# Side-chain preferences of a minibinder against a STAS/SEC14 domain

The target was a STAS/SEC14 domain-containing protein from Methylococcaceae.

Target sequence: MACEILEIDNEIIRIRISGVMRLADQKELQKVARDLIDRGLKPRLLVITENFEGWEKAEEWGDVGFLTDHGDSIVKMAIVGDECWKEQVFMFTGKGLRATEIEFFPPSSSKEAELWVRA

Starting binder: SYVLRQLRKAKKFLKEIMRFIRKFAGNEIALNIVKQQFRYIKTVLKRLKKMPMSGEAKKVYAQSQGLVKQVEELIAENEQ

A model of the two together, with the target as the first chain:
Amino acid sequence: MACEILEIDNEIIRIRISGVMRLADQKELQKVARDLIDRGLKPRLLVITENFEGWEKAEEWGDVGFLTDHGDSIVKMAIVGDECWKEQVFMFTGKGLRATEIEFFPPSSSKEAELWVRA
Amino acid sequence: SYVLRQLRKAKKFLKEIMRFIRKFAGNEIALNIVKQQFRYIKTVLKRLKKMPMSGEAKKVYAQSQGLVKQVEELIAENEQ
Repeated sequence: MACEILEIDNEIIRIRISGVMRLADQKELQKVARDLIDRGLKPRLLVITENFEGWEKAEEWGDVGFLTDHGDSIVKMAIVGDECWKEQVFMFTGKGLRATEIEFFPPSSSKEAELWVRA
Repeated sequence: SYVLRQLRKAKKFLKEIMRFIRKFAGNEIALNIVKQQFRYIKTVLKRLKKMPMSGEAKKVYAQSQGLVKQVEELIAENEQ
């Protein structure tokens, strides 16, 4: 199970990603986020990575429709993971390019990530 | 102004993309994930070009287009 939505608590989507993240995983997360946005909510994502191995090889990662239409509607994204992935995660998520606040936390700081994403 | 601020953000991020591609040279997956943000930035630049621009904004826009070409060259080099 590469990507599992563990919980949706009002505006907070708690996600676990293990192994390789697939394009279908991103599309499912975008659908869930869009459903919250359509209900007038402002999504916050808590992404917990376990044994993360990167992304599948797919040209369709270039589909920017969600980013174009809804990219500023996600308030915060907290990623918990191994530091070796931080730069690739920041590039993948576009930290600094949109209004979304994006921060990376080591596994030892998972409680801090939880508090930060809810603040 | 809004347009100038967005152009400066795009310019800065284009430089980050170039640094990223060079750092992760030969990493096919890293190259694929950076293309998402590169395509998005090109869309942003296209939208900003349709808005009124000051002289300074036009300068930053031209600089950003120069960086777009450099990123395209880097991507092509890394796909060989």

Nothing was tested at the bench; all structures and effects on binding are a model's predictions.

## The second helix over target Trp61, Met91 and Phe92

The first step changed glutamine 37 to glycine in the binder's second helix. The glutamine had rested on target Met91 and hydrogen-bonded to Arg98 and the Phe92 backbone. Predicted affinity was about the same, so the starting design remained the incumbent, the design on which each next swap was made. Gly37 had no stable target contact, suggesting that the glutamine's bonds brought little net benefit.

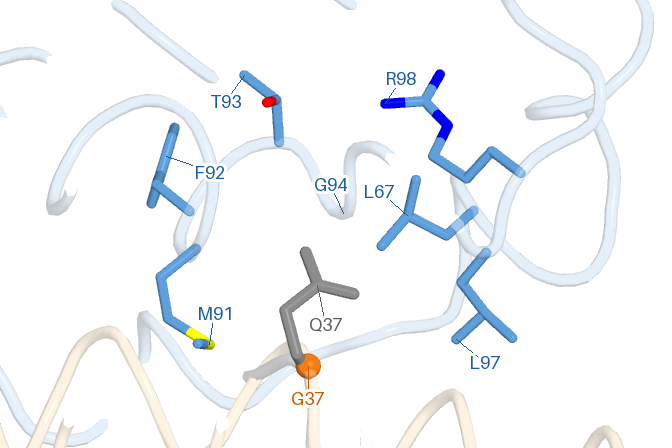
Glutamine 37 to glycine near target Met91, Phe92 and Arg98, with the old side chain gray, the new residue orange and target residues blue. Only one of the repeated predictions is pictured each time, with dashes for its possible hydrogen bonds; the discussion ignores those that don't recur across predictions.

The second step changed asparagine 32 to isoleucine and valine 34 to alanine in the same helix. The asparagine had grazed target Lys57, and the valine had lain against Met91. The pair was expected to enhance affinity and was carried forward. Ile32 met target Trp61, while Ala34 only brushed Met91. Hydrophobic contact with the tryptophan plausibly helped, although neither swap was made alone.

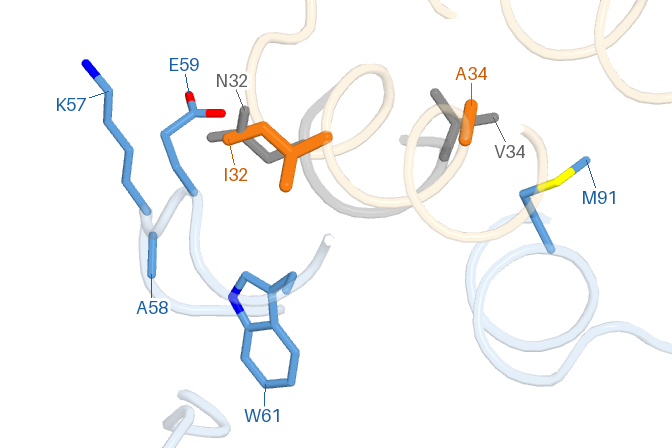
Asparagine 32 to isoleucine and valine 34 to alanine, with target Lys57, Trp61 and Met91.

Next came phenylalanine 20 to asparagine, in the first helix, with glutamine 37 to threonine. The phenylalanine had covered target Gln88 and Met91, and the glutamine had bonded to the Met91 and Phe92 backbone. By the model, binding was about as likely, and the incumbent stayed. Asn20 hydrogen-bonded to target Gln88 and Thr37 kept the Met91 bond, so polar contact may have offset the missing ring.

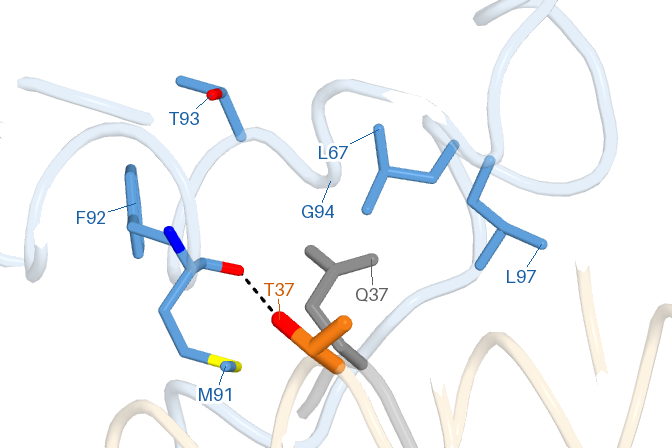
Glutamine 37 to threonine beside target Met91 and Phe92.

The fourth step changed glutamine 36 to arginine. This second-helix glutamine had touched target Trp61 and Phe92, bonding to the latter's backbone. The variant was more likely to bind, by the model, and became the incumbent. Arg36 kept those contacts and added a hydrogen bond to the Trp61 backbone, while binder Lys35 gained a salt bridge with target Glu59. Arginine's length and hydrogen-bond donors probably let it link separate backbone carbonyls.

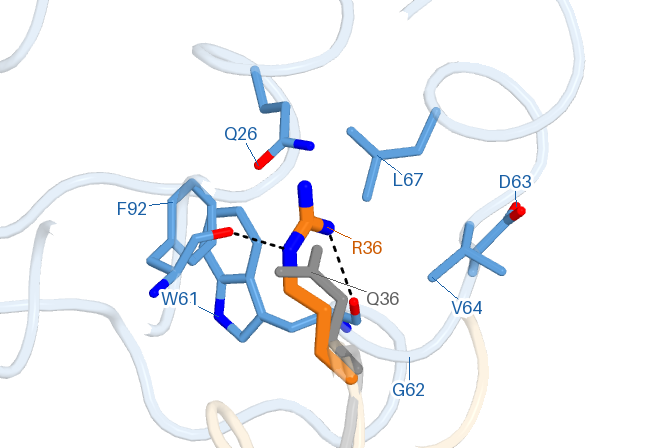
Glutamine 36 to arginine among target Trp61, Gly62 and Phe92.

Changing arginine 36 to proline then removed the side chain that spanned target Trp61 and Phe92. This was expected to reduce affinity and was not kept. Pro36 lay against target Trp61 and Gly62, but the backbone bonds and the binder's Lys35 salt bridge were gone. Proline cannot donate hydrogen bonds and may also have strained the helix.

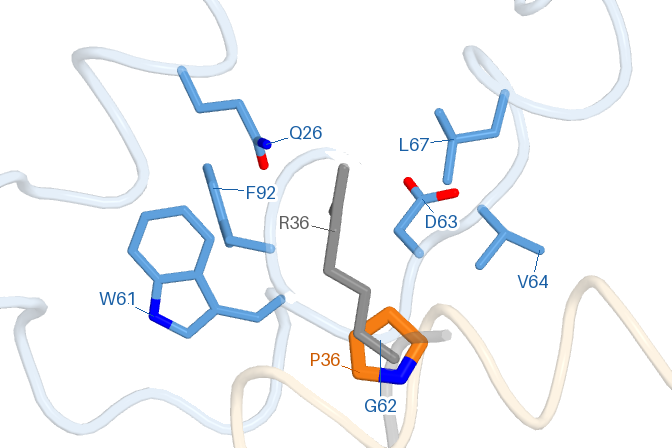
Arginine 36 to proline among target Trp61, Gly62 and Phe92.

## The rim near target Leu97

The sixth step changed alanine 10 to glycine, where the binder's first helix skimmed target Leu97. Modelled affinity hardly moved, and the alanine stayed. Gly10 was equally marginal, so the methyl group apparently contributed little.

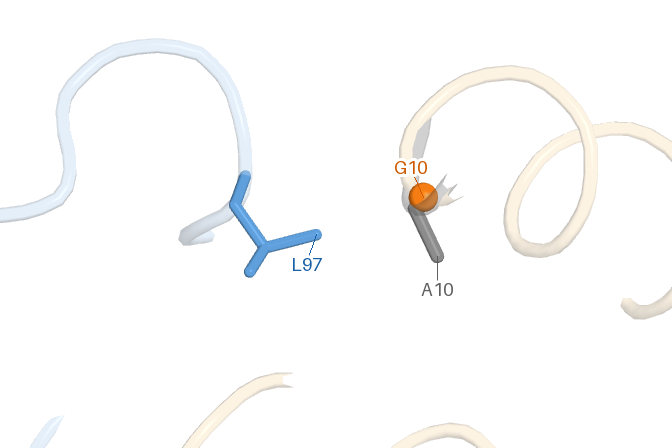
Alanine 10 to glycine near target Leu97.

Alanine 10 to serine followed, together with arginine 47 to lysine in the second helix. The alanine had only its slight contact with target Leu97, and the arginine had no consistent partner at this stage. The model found binding about equally likely, leaving the incumbent in place. Ser10 grazed target Leu97 and Lys47 grazed target Thr68, probably too lightly to matter.

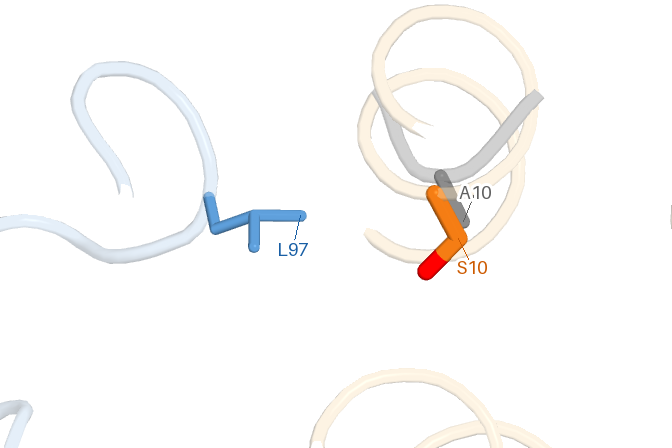
Alanine 10 to serine near target Leu97.

## The target's Trp55–Trp61 stretch and the Leu97 side

The eighth step changed isoleucine 32 to histidine, replacing a side chain seated against target Ala58, Glu59 and Trp61. By the model, this design was less likely to bind, and it was dropped. His32 lost the tryptophan and scarcely reached the other residues, and binder Lys35 lost its salt bridge. The more polar ring seemed a poor substitute for a hydrophobic group.

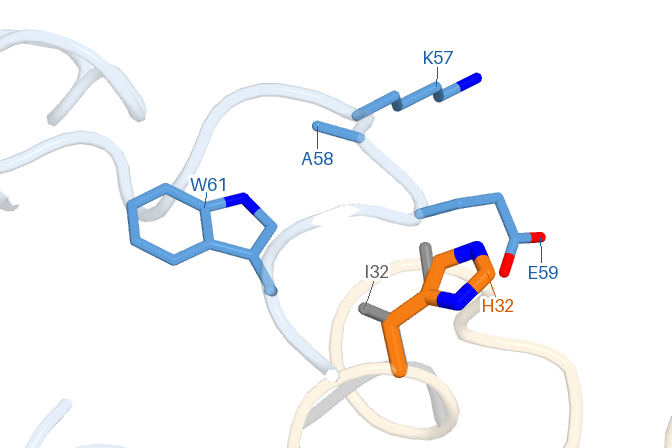
Isoleucine 32 to histidine beside target Ala58, Glu59 and Trp61.

The next step combined isoleucine 32 to valine with arginine 36 to glutamine. Both old residues had touched target Trp61, the arginine also bonding to its backbone. The combination was expected to reduce affinity, so the incumbent stood. Val32 still met the tryptophan, and Gln36 touched target Leu67 and bonded to the Phe92 backbone, but the Trp61 bond and the salt bridge to Glu59 disappeared. Given the fourth step, losing arginine could explain this, leaving valine's share unknown.

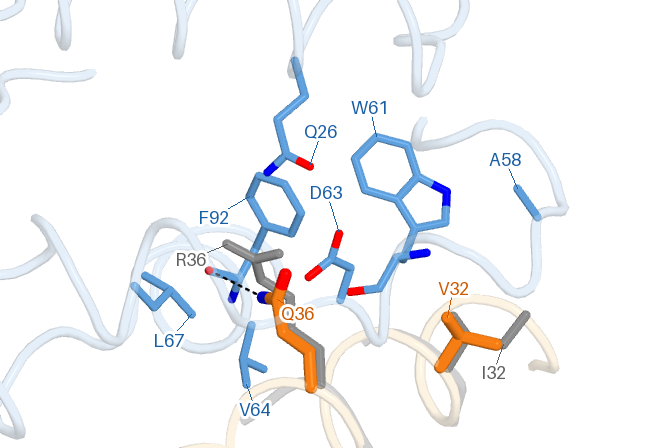
Arginine 36 to glutamine and isoleucine 32 to valine, with target Ala58, Trp61, Leu67 and Phe92.

Glutamine 6 to alanine shortened a first-helix residue in glancing contact with target Leu97. Expected affinity was essentially unchanged, and the swap was not retained. Ala6 made no lasting contact, consistent with a position outside the main interface.

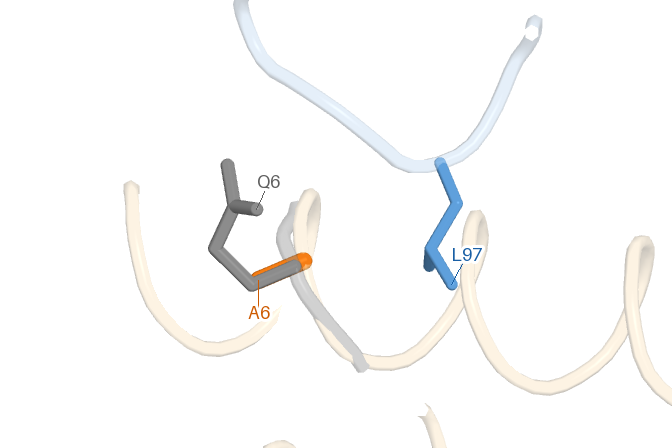
Glutamine 6 to alanine near target Leu97.

The eleventh step changed isoleucine 32 to tyrosine and isoleucine 33 to methionine. The former had touched target Ala58, Glu59 and Trp61, and the latter Trp55, Met91 and Phe92. Binding became less likely, by the model, and both isoleucines stayed. Tyr32 lost target Trp61, Met33 lost target Met91, and the binder's Arg36 no longer lay against Phe92. The salt bridge to target Glu59 also broke. The longer side chains may have disturbed the local fit, but their effects could not be separated.

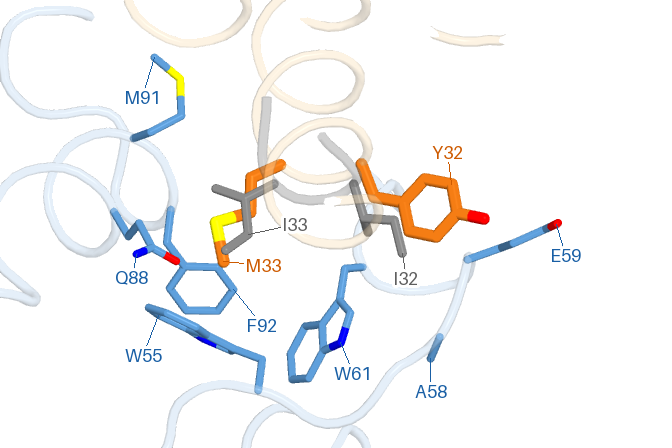
Isoleucine 33 to methionine and isoleucine 32 to tyrosine, with target Trp55, Trp61, Met91 and Phe92.

## The middle of the interface and its flanks

The twelfth step paired glutamine 37 to glycine with isoleucine 41 to alanine, a helical turn apart. The glutamine had bonded to the target's Met91 and Phe92 backbone, and the isoleucine had leaned on Leu97. Together the swaps were expected to enhance affinity, giving a new incumbent. Both small residues made only faint contact, but binder Tyr40 gained target Thr68 and Gly94, and binder Phe20 reached Glu87. Removing bulk may have let the helices settle more snugly. Glycine alone had been neutral in a different background, so neither swap could take the credit.

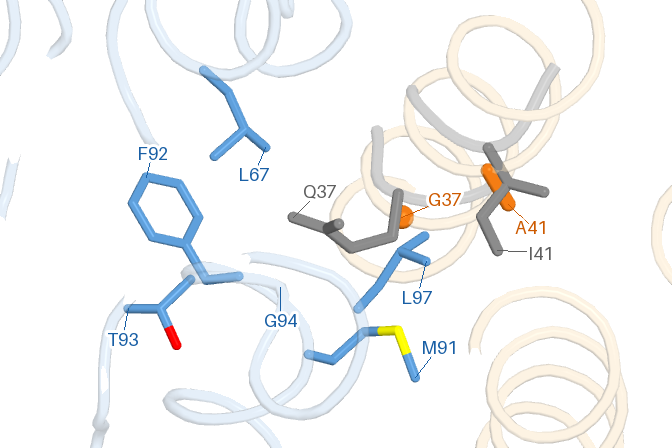
Glutamine 37 to glycine and isoleucine 41 to alanine, with target Met91, Phe92, Gly94 and Leu97.

Arginine 36 to phenylalanine then placed a ring where the binder had bonded to the target's Trp61 and Phe92 backbone. The model judged binding less likely, and arginine was retained. Phe36 touched target Trp61, Val64, Leu67 and Phe92, yet this nonpolar contact apparently could not replace the lost hydrogen bonds and neighbouring salt bridge.

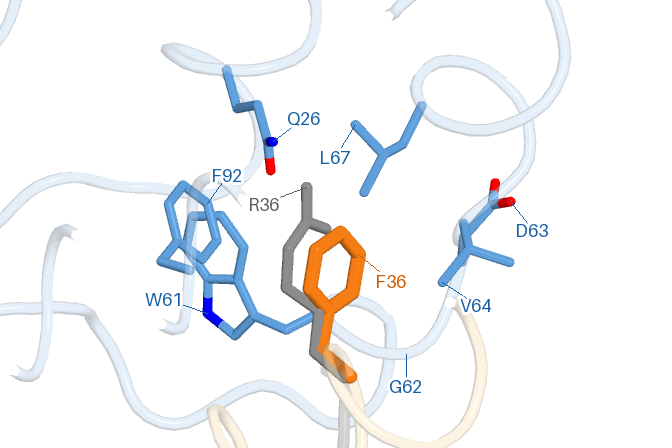
Arginine 36 to phenylalanine among target Trp61, Val64, Leu67 and Phe92.

The fourteenth step changed phenylalanine 24 to tyrosine and alanine 41 to glutamate. The first-helix phenylalanine had rested on target Glu87 and Gln88, while the alanine just reached Leu97. Predicted affinity stayed level, and neither swap was adopted. Tyr24 hydrogen-bonded to target Glu87 and Glu41 lay along Leu97, but binder Tyr40 lost target Thr68 and Gly94. Gains and losses may have cancelled.

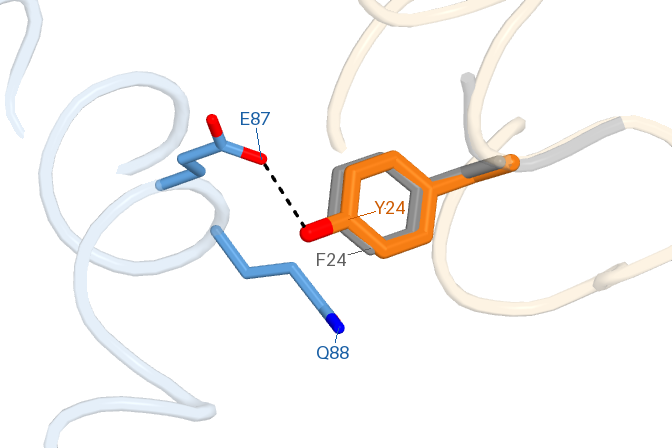
Phenylalanine 24 to tyrosine beside target Glu87 and Gln88.

Arginine 36 to leucine was next tried with arginine 47 to aspartate. Arg36 had linked target Trp61 and Phe92, and Arg47 by now bonded to the target's Thr68 backbone and paired with Asp69. These swaps were expected to reduce affinity and were discarded. Leu36 touched target Trp61, Gly62, Val64 and Phe92 without hydrogen bonds, and Asp47 disengaged. Lost polar contacts at either site, or repulsion from target Asp69, could have been responsible.

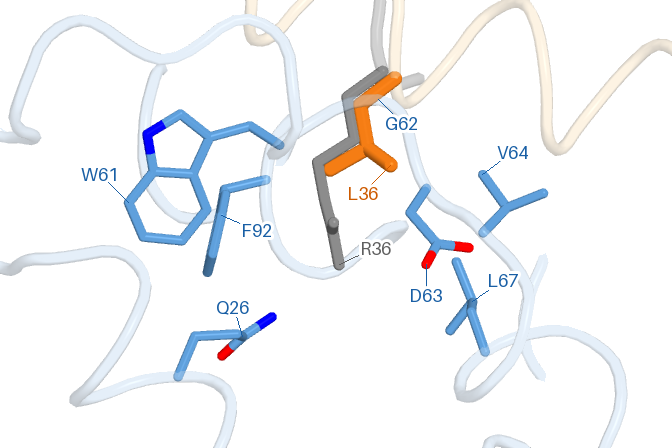
Arginine 36 to leucine among target Trp61, Gly62, Val64 and Phe92.

Phenylalanine 13 to leucine altered a first-helix residue that had covered target Met91, Gly94 and Leu97. The variant was about as likely to bind, by the model, and the incumbent remained. Leu13 kept only Leu97, while binder Tyr40 gained a bond to the target's Arg98 backbone, perhaps in compensation.

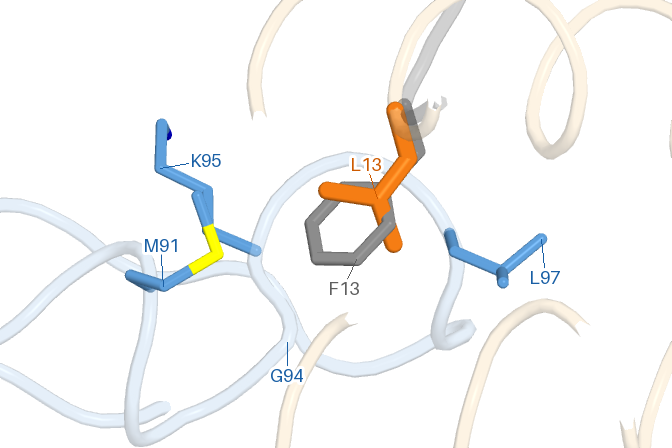
Phenylalanine 13 to leucine near target Met91, Gly94 and Leu97.

The seventeenth step changed glutamate 16 to asparagine, in the first helix, and isoleucine 32 to phenylalanine. The glutamate had brushed target Met91, and the isoleucine had sat against Ala58 and Trp61. No clear change in affinity was expected, and neither swap was kept. Asn16 remained peripheral, while Phe32 spread over target Lys57, Ala58 and Glu59. A hydrophobic residue here could apparently do without Trp61 if it found other surface.

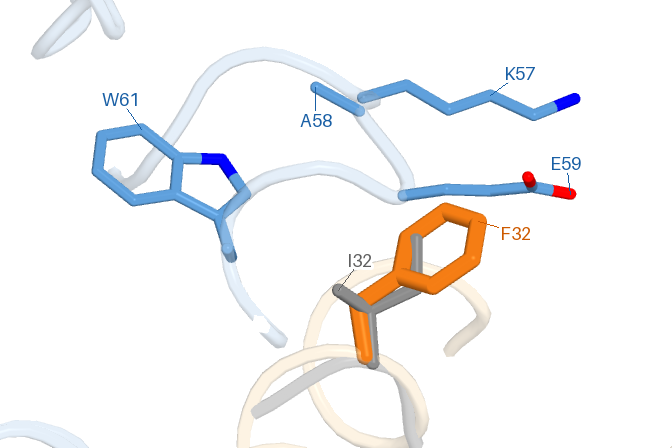
Isoleucine 32 to phenylalanine beside target Lys57, Ala58, Glu59 and Trp61.

## The interface as a whole

The best design came from the twelfth step and differed from the start by Ile32, Ala34, Arg36, Gly37 and Ala41. By the model, it was far more likely to bind than the starting design, and its interface was predicted with confidence.

Final binder: SYVLRQLRKAKKFLKEIMRFIRKFAGNEIALIIAKRGFRYAKTVLKRLKKMPMSGEAKKVYAQSQGLVKQVEELIAENEQ

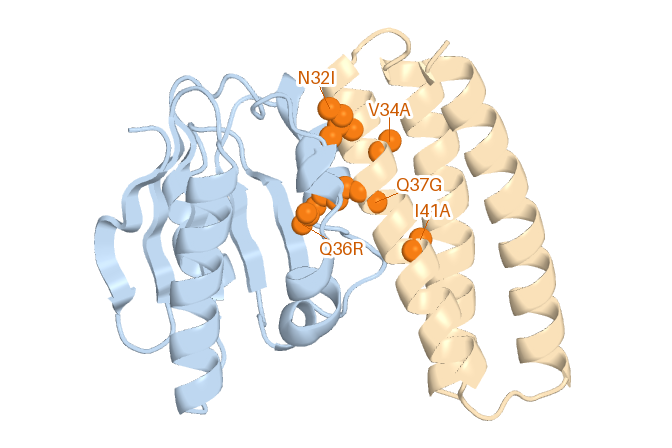
The final complex, with the target pale blue, the binder pale orange and side chains that differ from the start as orange spheres.

In the modelled complex, binder Phe13, Ile17, Phe20 and Ile33 surrounded target Met91, and binder Ile29 and Ile33 covered Trp55. Binder Tyr40 lay among target Val64, Leu67 and Leu97. Around this hydrophobic centre, binder Lys23, Glu28, Lys35 and Arg47 paired with target Glu87, Lys57, Glu59 and Asp69, respectively, although most of these positions were never varied.

The predictions most clearly favored arginine at binder position 36, where it could donate hydrogen bonds to the target backbone. They also favored a hydrophobic residue such as isoleucine at 32 and, as a pair, small residues at 37 and 41. Positions 6, 10 and 13 tolerated the swaps tried. They disfavored glutamine, proline or phenylalanine at 36 and histidine at 32, as well as Tyr32 with Met33 and Leu36 with Asp47. Every variant predicted to bind less well had lost the salt bridge from binder Lys35 to target Glu59, which made it a useful sign of the favored fit, though not a proven cause.